Engineer: Which surface does this nanobody cover on its target, a bacterial 2-iminobutanoate/2-iminopropanoate deaminase?

The target sequence is: MSGTAPIDPSTGELVKGPVQAQVAQCLRNISAILTAAGSSLEKAVSATLIVADEEDFAGANEEWLKWFPQNPPARQGAKMPVRIADMKVSIAMIAEA

The starting binder is: QVQLVESGGGLVQAGGSLRLSCAASGRISITYFMGWFRQAPGKEREFVAVVFEGGGFTWYAHSVKGRFTISRDNAKNTVYLQMNSLKPEDTAVYYCAVIVFDAIEGAYDYWGQGTQVTVSS

This is the structural model for those sequences.
Amino acid sequence: MSGTAPIDPSTGELVKGPVQAQVAQCLRNISAILTAAGSSLEKAVSATLIVADEEDFAGANEEWLKWFPQNPPARQGAKMPVRIADMKVSIAMIAEA
Amino acid sequence: QVQLVESGGGLVQAGGSLRLSCAASGRISITYFMGWFRQAPGKEREFVAVVFEGGGFTWYAHSVKGRFTISRDNAKNTVYLQMNSLKPEDTAVYYCAVIVFDAIEGAYDYWGQGTQVTVSS
């Protein structure tokens, strides 16, 4: 499974607000996908945290740490190669089954 | 290796319509965004419209919302941009792109050669 967008499933729109809100929505979406596949965020092994602007990395990391306070997956950062709408962040993740 | 070929550009009067096509060749086995960006002379490339492969969600730049419609034919691995009510400010080279966010490889993209759209007043 690759990247996910911070899409509010009830509206189909990107979540508005600060980068932390978008991280939270990405992780909720990933959690739903993993749970449907018999996995969970606790089984995450690798992730890429992709930001549109480098100054948003700190805020994205702040929210990320709330979700992975202990034993986080291996994580790297990346910058989006282009801007896509109002997306500030996306998360791509691999988890064990 | 992914290759993208755009078509459908041209000269059109203001108020007119054009339909751009972008055919993708090669293998894309993971979730990605596919869509259109444009660059007018002397300006930076800007976002126009994109389809998110996972679920078919679409997003548009504010300047084109309501006038442009992006659609996708998954069987042909092709995206289309229907451009209606064209304005002179829509004049640009339109590029097709695939953008991939990957847990291991990071973020990367593929671009077409571009197709010129010129809207005369």

Analyst: It covers a largely hydrophobic stretch of strands, including target I50, A92 and I94, and the neighboring loops around I7 and P81 to M87. Numbering is sequential along each chain, with no antibody scheme. Every structure and binding change here is computed rather than measured.

Engineer: Binder F52, in CDR2, rests against target I7. Does F52→Y help or hurt?

Analyst: It hurts predicted binding. Tyrosine still meets I7, so the contacts don't explain the loss, though its hydroxyl may be unwelcome in nonpolar surroundings. The starting design remains our reference, the best so far.

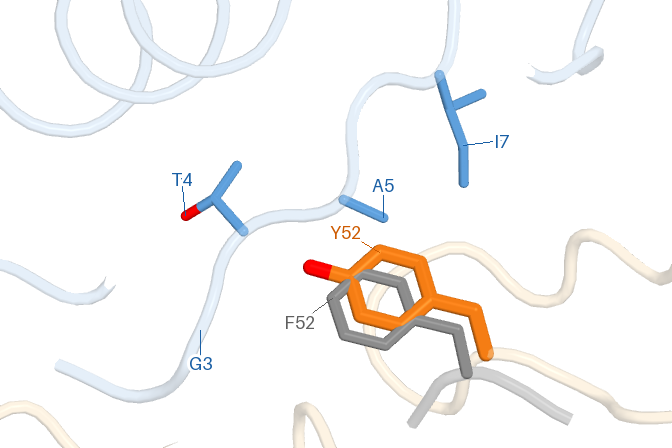
F52→Y near target G3, T4, A5 and I7, with the old side chain gray, the new one orange and target residues blue. In every panel, a dashed line is a polar contact in that particular model; the text counts only contacts that most of the models share.

Engineer: In CDR3, A103 lies against target A92, M93 and I94, with backbone hydrogen bonds to S46 and T48. If I introduce A103→V, does binding go down?

Analyst: Yes, it drops sharply in the prediction. Valine keeps that packing and touches target S46, but the backbone bond to S46 gives way to one with Q76, and binder I104 loses target I94. Branching so close to the backbone may shift the loop.

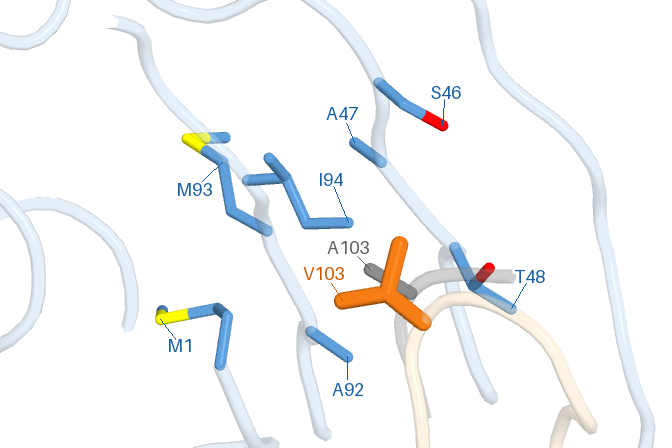
A103→V beside target S46, T48, A92, M93 and I94.

Engineer: G106, also in CDR3, only grazes target T48 and Q76. How would G106→Y change engagement?

Analyst: It greatly weakens modelled engagement. The mutant has no reliable placement on the target, so there are no contacts to interpret. The loop may need glycine's small size or backbone freedom.

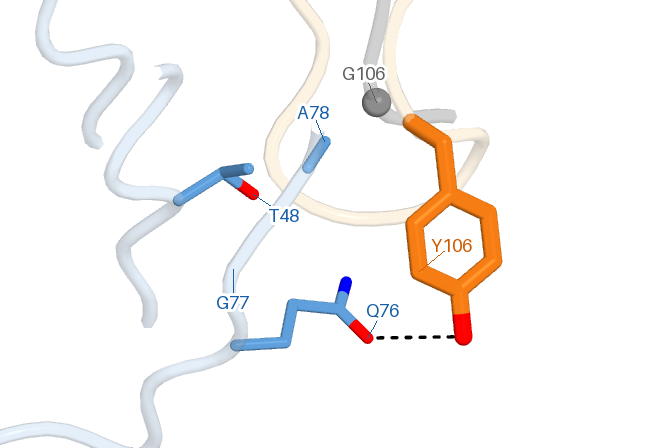
G106→Y with target T48, Q76, G77 and A78.

Engineer: F33 in CDR1 contacts target A5, I84 and M87. Should I expect F33→N to boost binding?

Analyst: Yes, a boost is predicted, and this mutant becomes the reference. Asparagine makes no lasting target contact, but its neighbors adjust. Binder F52 gains target M87, while binder W59 trades target I7 for E13 and a hydrogen bond to the A85 backbone. Binder V50 and I99 lose target I84 and P81, respectively. Removing the ring may let the CDR2 aromatics settle better.

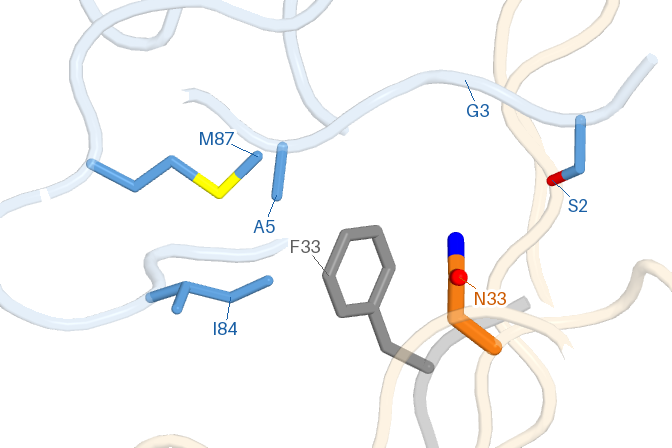
F33→N near target A5, I84 and M87.

Engineer: In CDR3, I99 touches target V82, and A107 touches target I50 and P81. Is the mutant with I99→G and A107→P worse at binding than the reference?

Analyst: Yes, it is predicted to be far worse, with no dependable bound arrangement. Glycine removes a hydrophobic side chain and proline restricts the backbone. Either could disturb the loop, and their effects can't be separated.

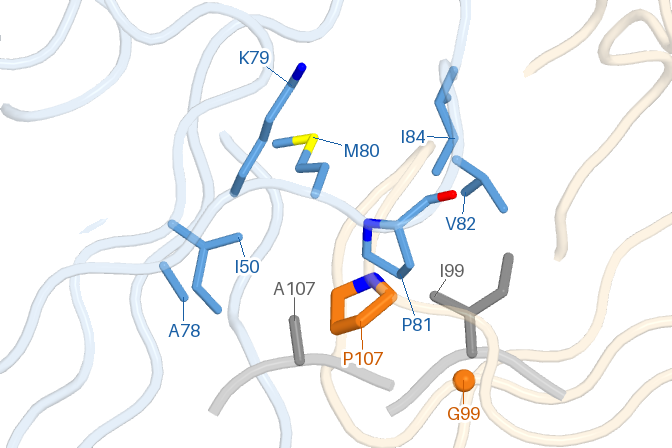
I99→G and A107→P laid onto the earlier design's pose, near target I50, P81, V82 and I84.

Engineer: Binder F52 now meets target A5, I7, I84 and M87. F101 in CDR3 sits against target G3, I50, M80 and S90, bonding backbone to backbone with G3. Will F52→M with F101→V let the binder engage more strongly?

Analyst: No, much less strongly, by the prediction. No trustworthy pose emerges. Smaller side chains probably cannot fill the space of the two rings, though neither substitution can be blamed individually.

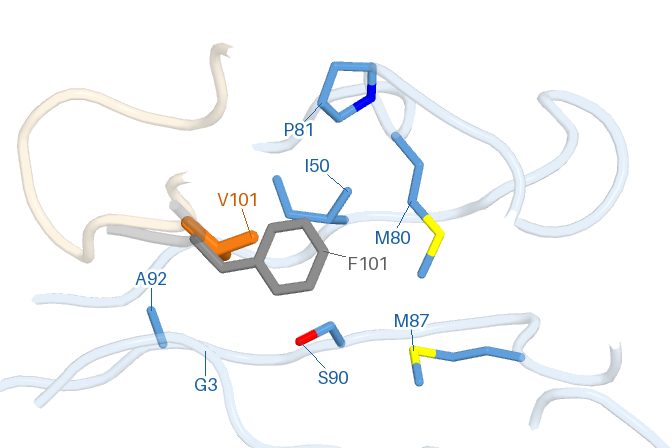
F101→V among target G3, I50, M80 and S90.

Engineer: Binder A103 contacts target A92 through I94 and bonds to S46 and T48, while D109 in CDR3 touches target P81. Does A103→S with D109→Y help or hurt?

Analyst: It hurts computed binding badly. Serine keeps the packing, with backbone bonds to target T48 and Q76. Tyrosine reaches target P81 and V82 and bonds to the V82 backbone. Binder W59 gains target D86, but binder I99 loses V82. A hydroxyl in a nonpolar patch, or crowding by tyrosine, might outweigh the gains.

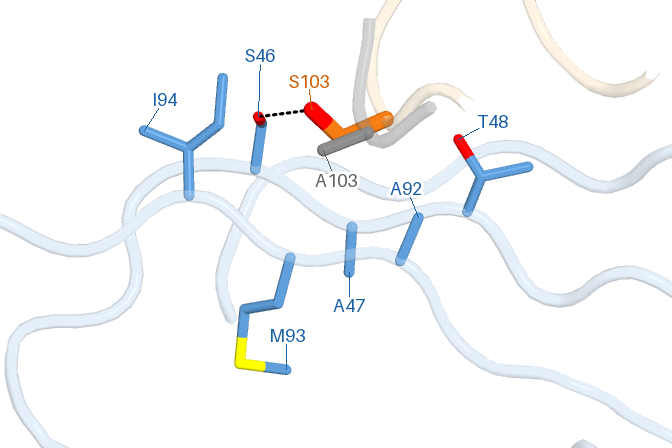
A103→S beside target S46, T48, A92, M93 and I94.

Engineer: E53 in CDR2 just brushes target S2 and G3. If I introduce E53→Q, does binding go down?

Analyst: No, predicted binding holds steady, and the reference stays. Glutamine hydrogen-bonds to the backbones of target S2 and G3, but those bonds may merely replace ones with water.

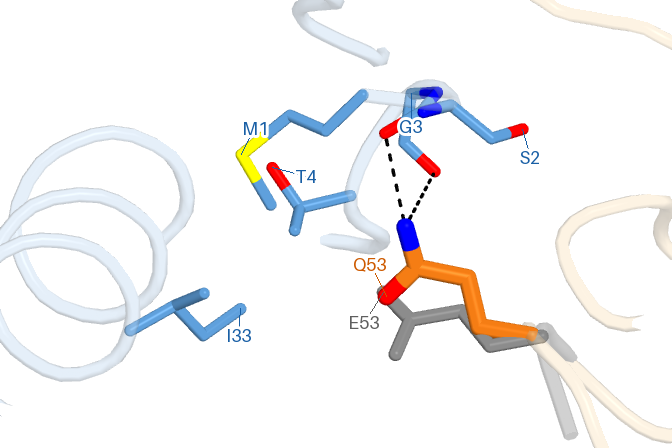
E53→Q near target S2, G3 and T4.

Engineer: Like binder E53 beside target S2 and G3, Y108 in CDR3 makes only glancing contact, with target P81. How would E53→H with Y108→V change engagement?

Analyst: It is expected to weaken engagement severely, and the binder's placement becomes uncertain. The old contacts don't explain this. Perhaps tyrosine supports the shape of CDR3, but histidine could also be responsible.

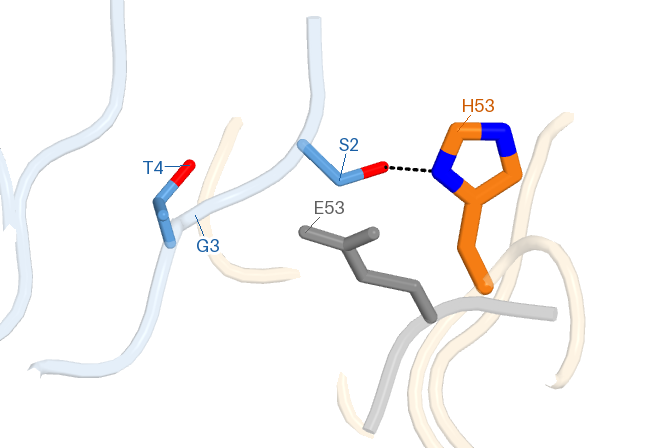
E53→H near target S2, G3 and T4.

Engineer: I104 in CDR3 touches target I94 and bonds through its backbone to Q76, and binder D109 meets target P81. Should I expect I104→S with D109→V to boost binding?

Analyst: Yes, the prediction shows a boost, so both join F33→N in the reference. Serine keeps the Q76 bond without the I94 contact, and valine covers target P81 and V82. Binder W59 gains target D86, while binder A103 loses its bond to target S46. Valine plausibly suits that hydrophobic loop better than charged aspartate, but the credit belongs to the pair.

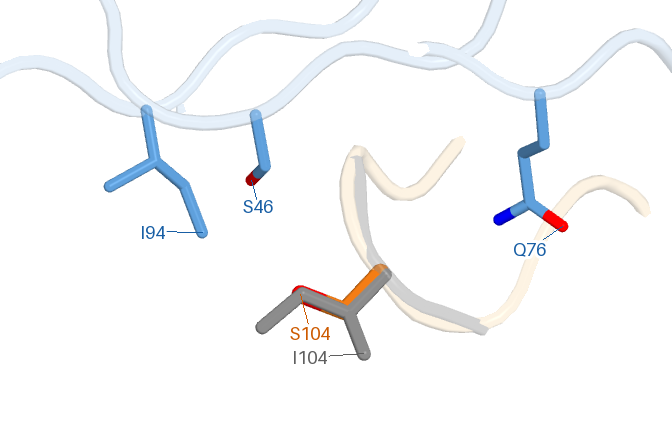
I104→S with target S46, Q76 and I94.

Engineer: Binder F101 still fits against target G3, I50, M80 and S90. Is the F101→W mutant worse at binding than the reference?

Analyst: Yes, far worse in the model. Tryptophan keeps the backbone bond to target G3 and reaches I84 and M87, and binder V50 regains I84. However, the packing against G3 goes, binder W59 loses target D86, and binder D102 loses its backbone bond to target T48. The larger ring may push other parts of the interface out of position.

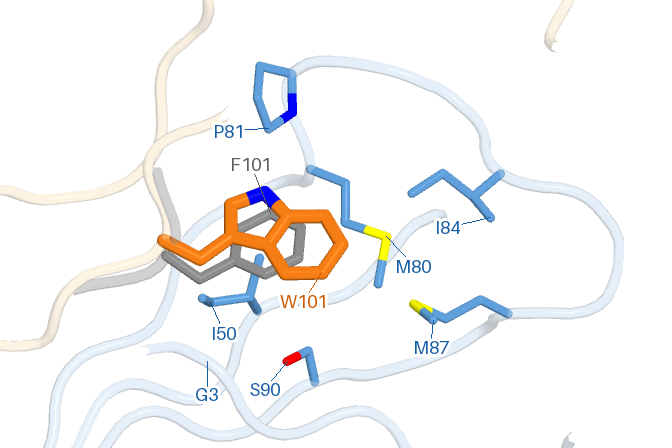
F101→W among target G3, I50, M80, I84, M87 and S90.

Engineer: Binder A103 now has its backbone bond to target T48 and its contacts with A92, M93 and I94. Will A103→W let the binder engage more strongly?

Analyst: No, about as strongly, as computed, so alanine stays. Tryptophan retains those contacts, adding target S46 and a backbone bond to Q76. Size alone therefore seems not to explain valine's result. Branching next to the backbone may matter more, although the neighboring binder residue 104 has also changed since then.

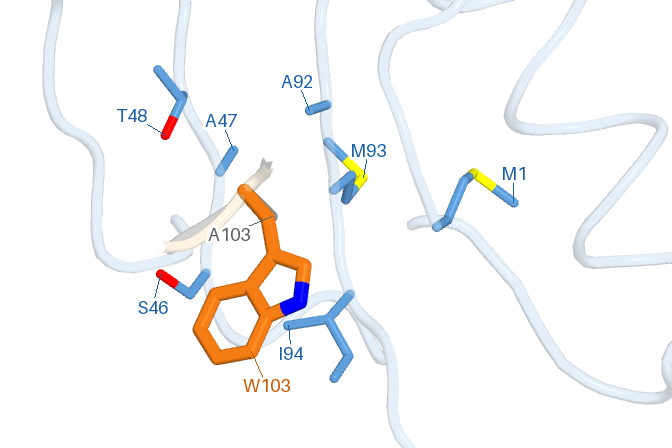
A103→W beside target S46, T48, A92, M93 and I94.

Engineer: Binder G106 still skims target T48 and Q76. Does G106→S help or hurt?

Analyst: It hurts predicted binding greatly. Serine scarcely reaches target A78, and binder S104 loses its backbone bond to target Q76. Even a small side chain seems to distort this part of the loop.

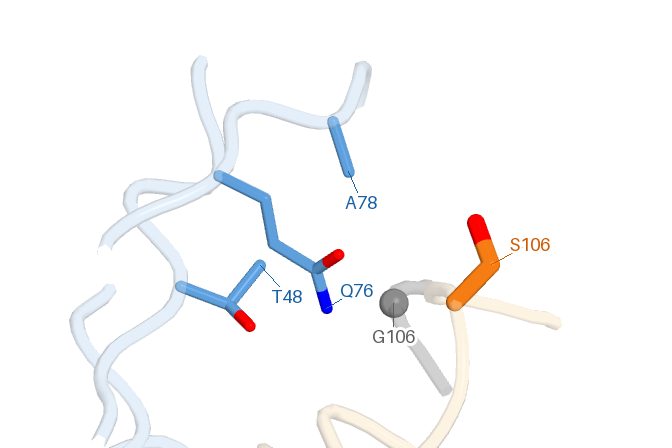
G106→S with target T48, Q76 and A78.

Engineer: Binder E53 now hydrogen-bonds to target S2, and binder F101 contacts target G3, I50, M80 and S90. If I introduce E53→Q and F101→H, does binding go down?

Analyst: Yes, modelled binding drops. Glutamine only brushes target G3 and T4. Histidine adds bonds to target S2 and S90 but loses M80, and binder T31 gains a backbone bond to S2. Since E53→Q alone is neutral in an earlier reference, the more polar ring is the likelier cause, though this mutant doesn't isolate it.

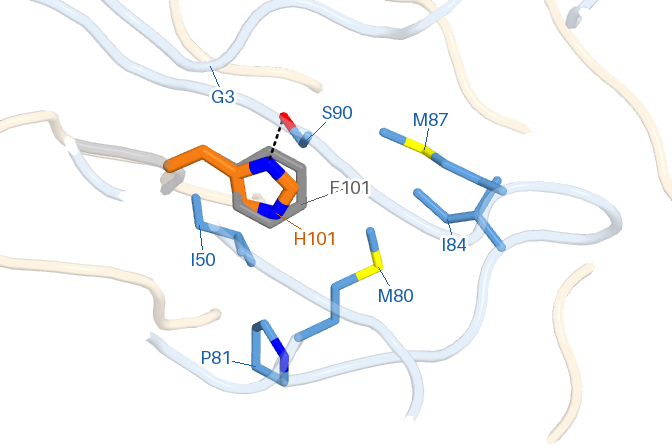
F101→H among target G3, I50, M80 and S90.

Engineer: Starting from those same phenylalanine contacts, how would F101→Y change engagement?

Analyst: It weakens predicted engagement. Tyrosine holds on to target G3, I50 and S90 but loses M80, although binder A103 recovers its bond to target S46. The hydroxyl probably fits poorly in this mostly nonpolar site.

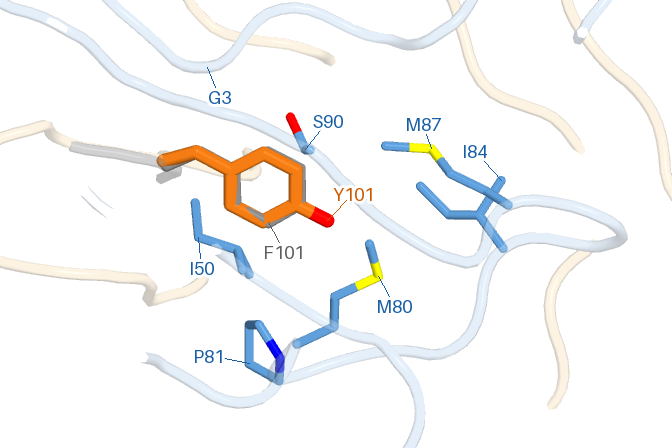
F101→Y among target G3, I50, M80 and S90.

Engineer: Given binder G106's faint contact with target T48 and Q76, should I expect G106→N to boost binding?

Analyst: No, expect a steep decline. Asparagine finds no stable partner, and binder D102 and S104 lose their backbone bonds to target T48 and Q76, though binder T31 gains one to target S2. Glycine likely permits the loop shape that lines up those CDR3 bonds.

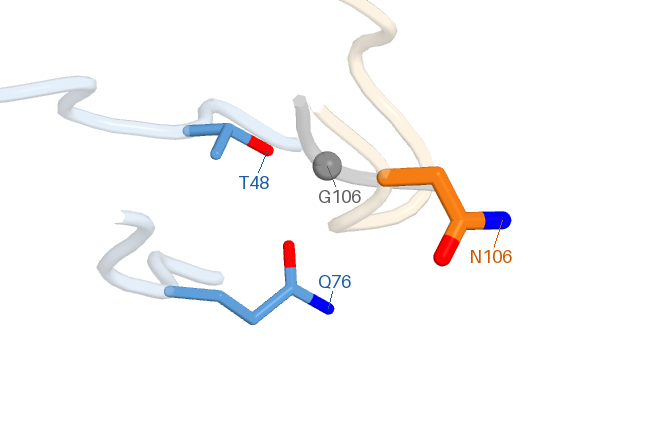
G106→N with target T48 and Q76.

Engineer: Which design comes out best overall?

Analyst: The one carrying F33→N, I104→S and D109→V. It is predicted to bind far better than the start, with a confidently modelled interface. Its sequence is: QVQLVESGGGLVQAGGSLRLSCAASGRISITYNMGWFRQAPGKEREFVAVVFEGGGFTWYAHSVKGRFTISRDNAKNTVYLQMNSLKPEDTAVYYCAVIVFDASEGAYVYWGQGTQVTVSS

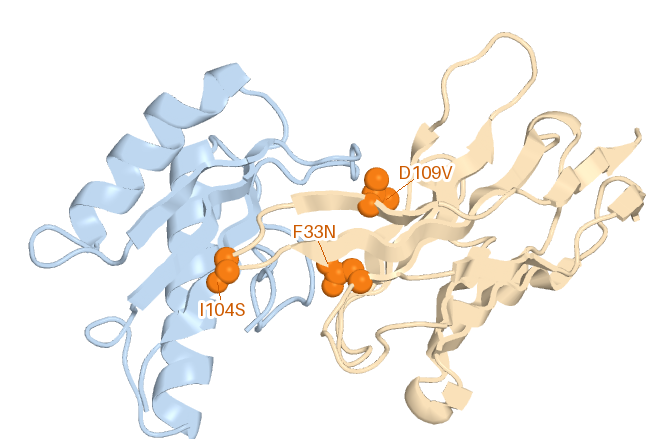
The final complex, with the target pale blue, the binder pale orange and side chains that differ from the start as orange spheres.

Engineer: What does this target want from a binder?

Analyst: The predictions favor a CDR3 that covers the target's strands while binder residues 102 to 104 make backbone bonds to target T48 and Q76. At binder 101 they favor phenylalanine, against target G3, I50, M80 and S90, over larger or more polar rings. At binder 103, alanine suffices against target A92 to I94, and tryptophan is tolerated. Binder 106 does best as glycine, and serine at 104 is favored together with valine at 109.

Around that center, binder F37, I99, V109 and W111 give target V82 hydrophobic company, while the binder aromatics F47, F52, F57 and W59 cover the loops around target I7 and A85. Several of these are never varied, so their roles rest on modelled contacts alone. At binder 33, asparagine is preferred to phenylalanine despite touching less.

The predictions argue against tyrosine at binder 52, valine at 103, a side chain at 106, and extra contacts that come at the cost of CDR3's fit.